# Substitutions in a minibinder against ribonuclease P protein

The target is the ribonuclease P protein component of Vagococcus lutrae.

Target sequence: MKKKFRIKQEKEFREIMQLKNSFANRHLIIYIRHHNQYHHPRVGLSVGKKLGNAVKRNQVKRYLRQAMQGVFAELPPDIDIILIARPQAANLSYYEMEKNLHHVLRLADIWKDKQ

Starting binder sequence: QSPFNIEELEALVAFYADLYGPDEPRVRRAYDRFFRDADRIEGDDSLSQAEKIAQVAEAFEAFVRAINQ

Predicted structure:
């Protein structure tokens, strides 16, 4: 994912999370801010220490970045998303991770499954 | 009172460590210290949930200070 599509400022992480516009399933949490001034989606990702060791955390980050790239063009063009992997996501396969991402995005009404 | 719960504070620490360089020794030490403190606080049955949140929020601010030195 290109750097311009990443949320890169401490202040913005706090502001977006503090809005509490959140949706969750067992494996993932998202926080959403609409109407950003960048006119393209932006994504922040968090995988914490409770999920596993550094190797496992980096694998989960890689899976989620790839899954987010696959949906990026269909996201609302002015949205900021912070995506958090919960510890229960540690052992998901890529396919399971992708399905959980689609599910939490559907809960937020920003994704429609393709048939 | 913190505007964040413990899960949110832990997510903020992970974001900030990635921003400042998770392989930098100062960042790595501050990150490990935060999670040790958070685990200790969460496991302290003498604390109410509100007290746990307040103490983890203090650990979070200490983390932010440490990575900004």

All structures and binding effects here are computed estimates, untested by experiment.

## Variant 1

Problem: Predict how E8->K + Y31->S shifts affinity relative to the reference (the best binder so far, initially the starting one).

Solution: Downward; predicted affinity drops sharply, and no reliable pose emerges. In helix 1, binder E8 normally forms a salt bridge with target K20, hydrogen-bonds to target Y31 and touches target M17, so lysine may be repelled. Serine also removes a helix 2 ring lying against target K49.

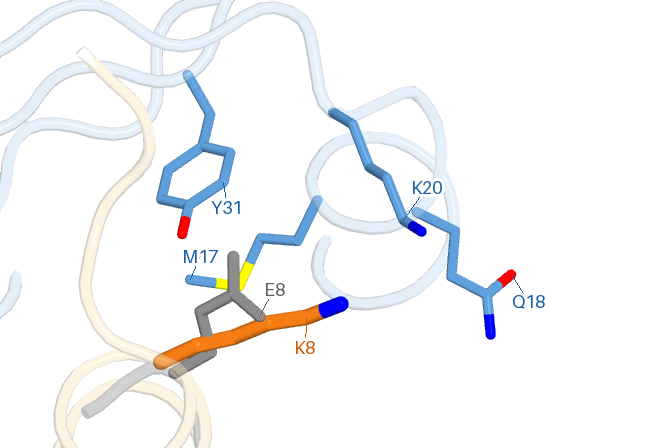
E8->K near target M17, K20 and Y31, with the old side chain gray, the new one orange and target residues blue. Each close-up shows one of several predicted models, with close polar atoms joined by dashes; a bond that most other predictions lack is treated as absent in the text.

## Variant 2

Problem: Is Y16->F + E42->K tolerated without loss of affinity?

Solution: Yes, predicted affinity is about unchanged. In helix 1, F16 still rests against target E10 and F13 but loses tyrosine's hydrogen bonds to target E10 and R14. In helix 2, K42 replaces a salt bridge to target K50 with like charges. These polar contacts appear dispensable.

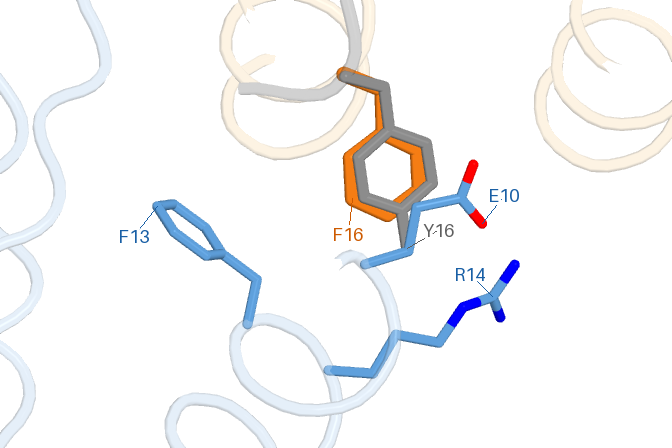
Y16->F near target E10, F13 and R14.

## Variant 3

Problem: Determine whether binding rises after F4->L + E8->V.

Solution: No, predicted binding falls steeply, with no dependable placement. The reference's loop residue F4 covers target R14, M17 and Q18. Leucine offers less surface, while valine cannot supply E8's salt bridge or hydrogen bond. Either loss could matter.

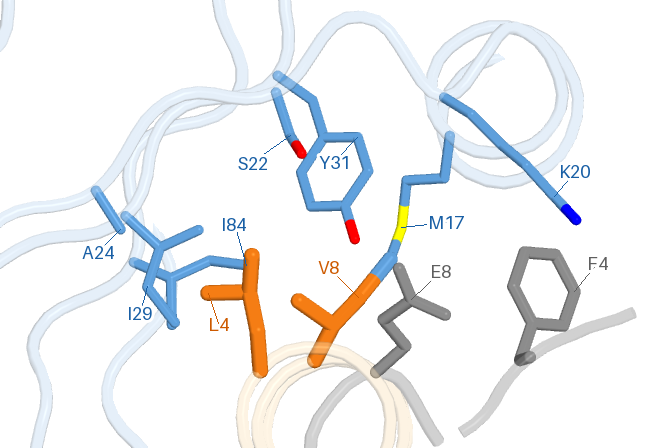
F4->L + E8->V near target M17, K20 and Y31.

## Variant 4

Problem: Does F15->R + F35->Y improve recognition of the target?

Solution: No, modeled recognition worsens. In helix 1, binder F15 nestles against target F13, G44, L45, S46 and I82. Arginine keeps only F13 of these and hydrogen-bonds to the target I7 backbone, probably a poor trade at a largely nonpolar site. In helix 2, Y35 preserves the contact with target K49.

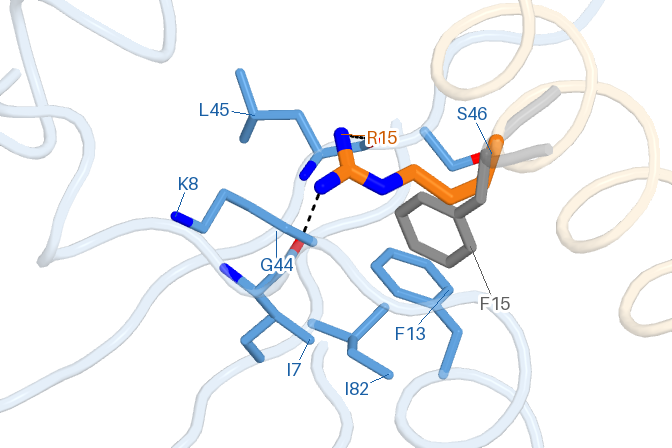
F15->R near target I7, F13, L45 and I82.

## Variant 5

Problem: Label L19->V + D44->N as a gain, loss or neutral for binding.

Solution: Neutral, by prediction. Binder L19, in helix 1, leans on target K8 and Q9, whereas the shorter valine only grazes target K8 and E10. Binder F15 gains contact with target K8, perhaps compensating. Loop position 44 makes no lasting contact either way.

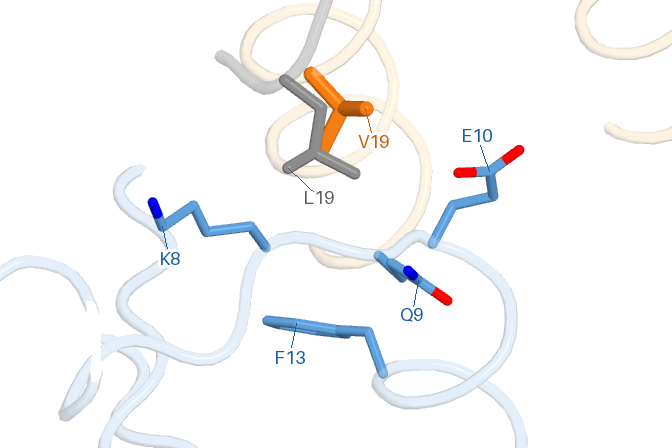
L19->V near target K8, Q9 and E10.

## Variant 6

Problem: Is there any binding penalty from Y31->T + F35->L?

Solution: None; a bonus is predicted, and this variant becomes the reference. Both smaller helix 2 residues still touch target K49, although the hydrogen bond from binder Y31 to its backbone disappears. The contacts do not explain the gain.

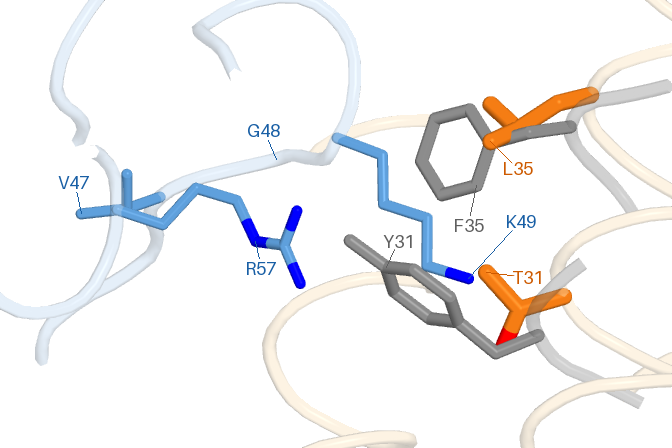
Y31->T + F35->L near target G48 and K49.

## Variant 7

Problem: Which way does L19->F + Y20->V shift affinity?

Solution: Downward; predicted affinity drops greatly. Binder L19 touches target K8 and E10 in this reference, but phenylalanine keeps only K8. Binder Y20, also in helix 1, touches and hydrogen-bonds to target E10, while valine has no side-chain donor and disengages. Losing hold of target E10 is a plausible cause.

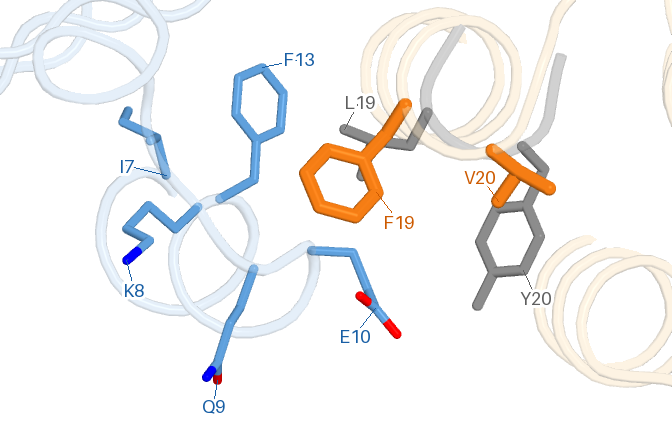
L19->F + Y20->V near target K8 and E10.

## Variant 8

Problem: Is F15->E + D18->T tolerated without loss of affinity?

Solution: No, much of the predicted affinity is lost, and the pose becomes uncertain. Glutamate puts a charge where binder F15 meets the target F13 ring, and threonine cannot form the salt bridge from binder D18, in helix 1, to target K61. Both may contribute.

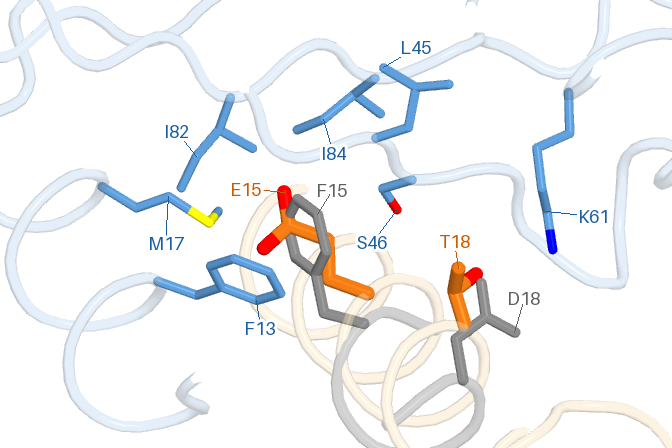
F15->E + D18->T near target F13 and K61.

## Variant 9

Problem: Determine whether binding rises after Y20->H + L35->D.

Solution: Yes, predicted binding rises, making this the new reference. Histidine preserves the hydrogen bond to target E10, and binder N68 adds its own. D35 still touches target K49, and its negative charge may suit that lysine, but neither substitution can be credited alone.

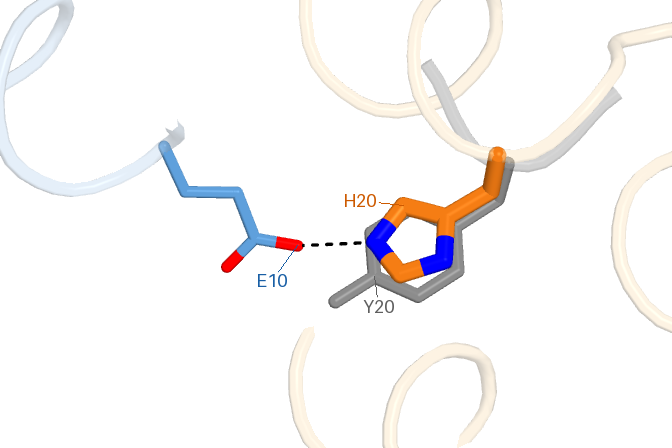
Y20->H near target E10.

## Variant 10

Problem: Does L19->Y + T31->Y improve recognition of the target?

Solution: No, recognition is predicted to worsen. Binder L19 now touches target K8, Q9, E10 and F13; tyrosine gives up the last two while hydrogen-bonding to the K8 backbone. Binder Y31 regains its hydrogen bond to the target K49 backbone, which T31 no longer contacts. The added bonds apparently cannot offset the altered packing.

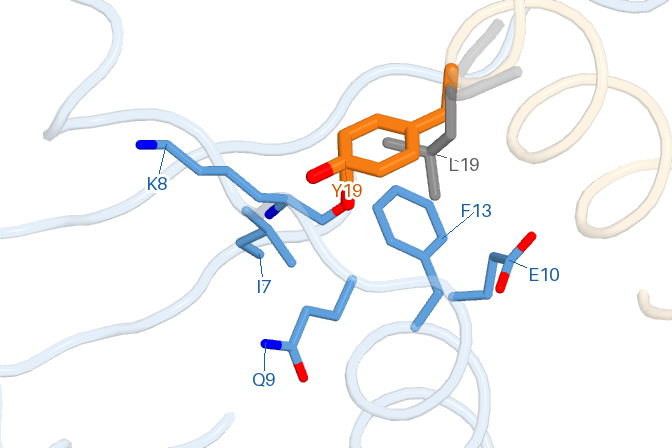
L19->Y near target K8, Q9, E10 and F13.

## Variant 11

Problem: Is F4->L + E7->D a gain, a loss or neutral for binding?

Solution: A predicted loss. L4 keeps target M17 and Q18 but lets go of target R14. In helix 1, binder E7 touches target I29 and forms a salt bridge with target R86. Aspartate does neither despite its matching charge, probably because it is too short.

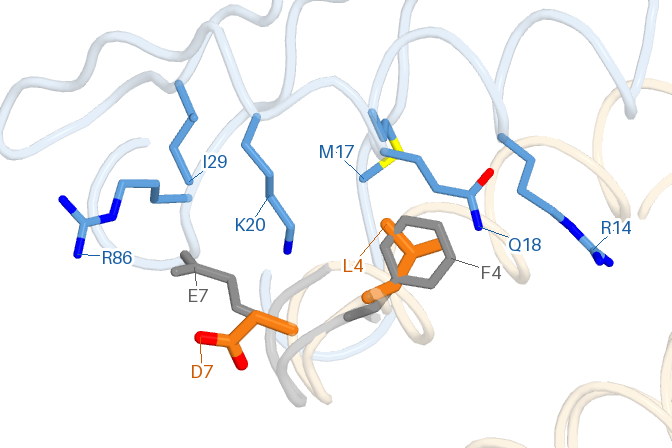
F4->L + E7->D near target R14, I29 and R86.

## Variant 12

Problem: Is there any binding penalty from Y16->F + H20->R?

Solution: None is predicted, and no bonus either, so the reference stays. R20 replaces histidine's hydrogen bond to target E10 with a salt bridge. Meanwhile binder F16 and N68 lack the reference's hydrogen bonds to that residue, and F16 leaves target F13. These effects may cancel.

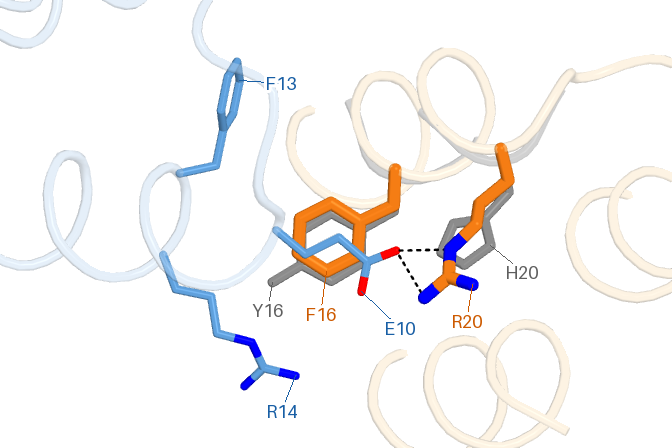
Y16->F + H20->R near target E10 and F13.

## Variant 13

Problem: Predict the direction in which L19->D + D32->E shifts affinity.

Solution: Downward; affinity likely drops a long way. D19 abandons leucine's packing and brings a negative charge close to target E10, probably causing repulsion. In helix 2, E32 loses aspartate's salt bridge to target K49 despite keeping the charge.

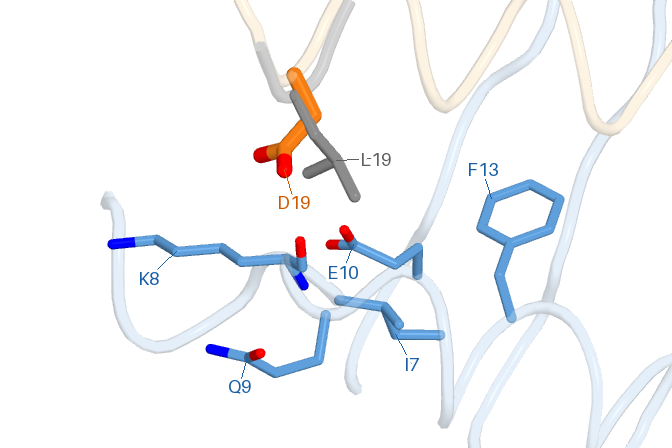
L19->D near target K8, Q9, E10 and F13.

## Variant 14

Problem: Is E7->Q + E8->H tolerated without loss of affinity?

Solution: No, computed affinity falls drastically, with no trustworthy pose. The pair removes the acids that meet target R86 and K20. Lysine, valine and histidine at binder position 8 all accompany such a collapse, suggesting that glutamate matters, although it is never replaced alone.

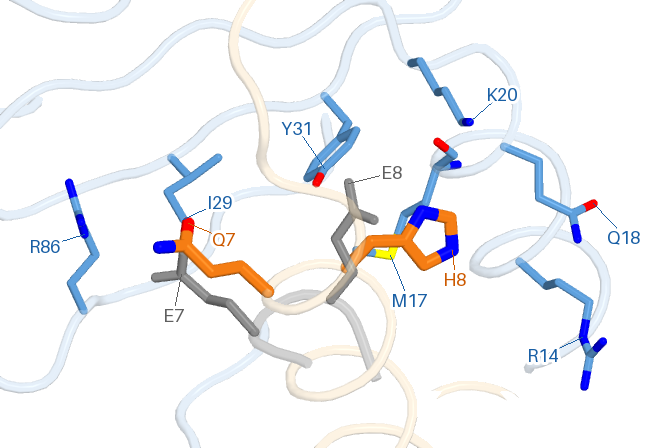
E7->Q + E8->H near target K20, Y31 and R86.

## Variant 15

Problem: Determine whether binding rises after A11->Q + F15->W.

Solution: No, modeled binding falls. In helix 1, Q11 keeps alanine's backbone hydrogen bond to target S46 and contact with target I84, adding a side-chain bond to S46. However, W15 leaves the patch around target L45 and I82 for target residues I7 through E10, retaining F13. Binder E7 also loses target I29 and R86, so the extra bulk may displace the helix.

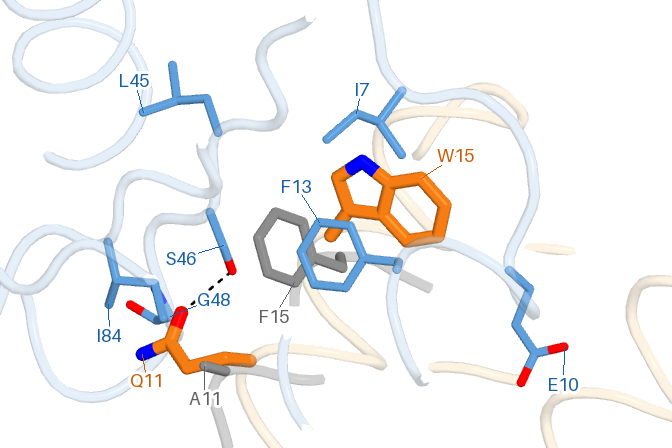
A11->Q + F15->W near target I7, F13, S46 and I84.

## Variant 16

Problem: Does F4->Y + A11->S improve recognition of the target?

Solution: No, predicted recognition worsens. Y4 retains phenylalanine's contacts and adds a hydrogen bond to the target R14 backbone, while S11 still meets target S46 and I84. The contacts offer no explanation, though burying hydroxyl groups can cost more than it returns.

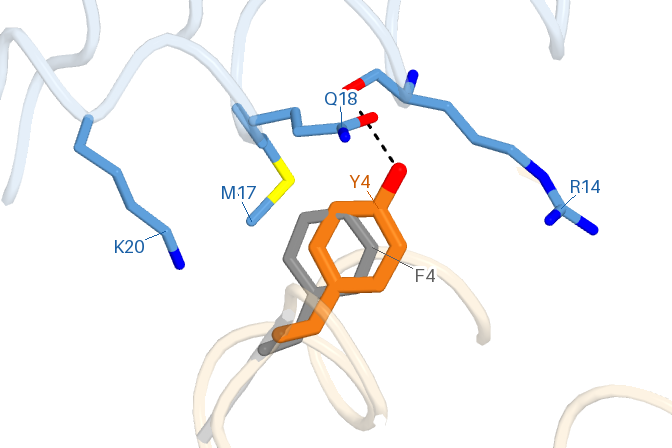
F4->Y near target R14, M17 and Q18.

## Variant 17

Problem: Label L12->M + H20->R as a gain, loss or neutral for binding.

Solution: A predicted gain, and both substitutions enter the reference. In helix 1, flexible M12 touches target F13 and R14, where leucine touches F13 and M17. R20 forms a salt bridge with target E10 as binder N68 releases it. The neutral result with R20 in variant 12 hints that methionine helps, but Y16->F clouds that comparison.

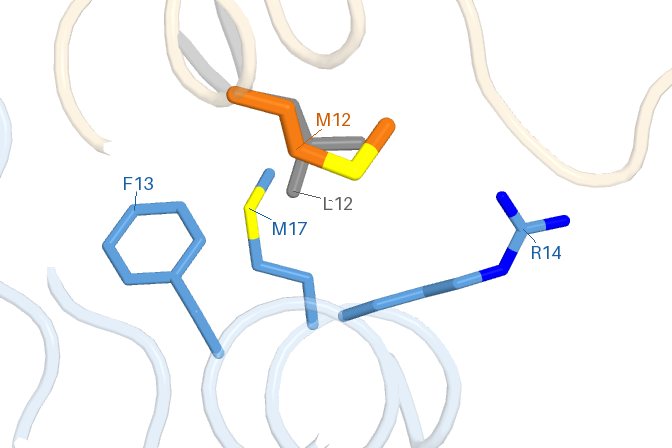
L12->M near target F13, R14 and M17.

## Variant 18

Problem: Is there any binding penalty from Y16->K + L19->M?

Solution: Yes, a penalty is predicted. K16 trades tyrosine's hydrogen bond to the target E10 backbone for a salt bridge, possibly redundant beside binder R20. M19 keeps target K8 but swaps Q9 for E10, and binder D35 loses its salt bridge to target K49. The ring at position 16 may matter more than added charge.

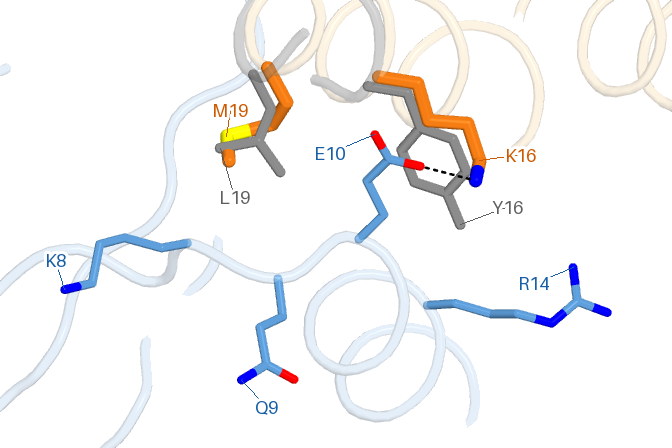
Y16->K + L19->M near target K8, Q9 and E10.

## Variant 19

Problem: In which direction does E24->N + D35->G shift affinity?

Solution: Neither; affinity is likely about unchanged, and the reference stays. Loop position 24 has no persistent target contact before or after. Glycine removes binder D35's packing and salt bridge with target K49, which therefore seem optional, perhaps because binder D32 also pairs with that lysine.

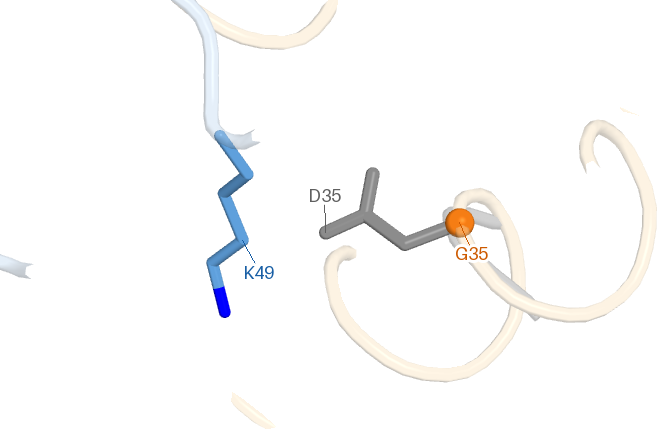
D35->G near target K49.

## What the target wants from a binder

The best design is variant 17, which carries L12->M + Y20->R + Y31->T + F35->D relative to the start. It has a confidently modeled interface and is predicted to bind far better.

Final binder sequence: QSPFNIEELEAMVAFYADLRGPDEPRVRRATDRFDRDADRIEGDDSLSQAEKIAQVAEAFEAFVRAINQ

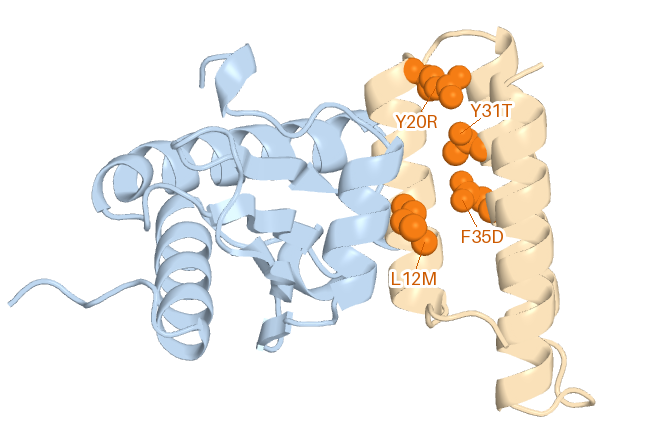
The whole final complex, with the target pale blue, the binder pale orange and side chains that differ from the start as orange spheres.

Because substitutions come in pairs, preferences at single positions are inferences. The predictions favor an interface carried by binder helix 1 and the preceding loop. Its nonpolar side chains are F4 over target R14, M17 and Q18, a small A11 by target S46 and I84, M12 and F15 against target F13, and L19 by target K8 and Q9.

Around these, the predictions favor glutamates at binder positions 7 and 8 for target R86 and K20, and keeping binder D18 for target K61. Target E10 suits an aromatic ring at binder position 16 and a hydrogen-bond donor, such as histidine or arginine, at 20. Near target K49, the better models keep binder D32 and use nonaromatic residues at 31 and 35.

The predictions argue against replacing binder E8, shortening E7, putting charge or extra bulk at 15, and placing an acid or a ring at 19. Added hydrogen bonds alone give no assurance of better predicted binding.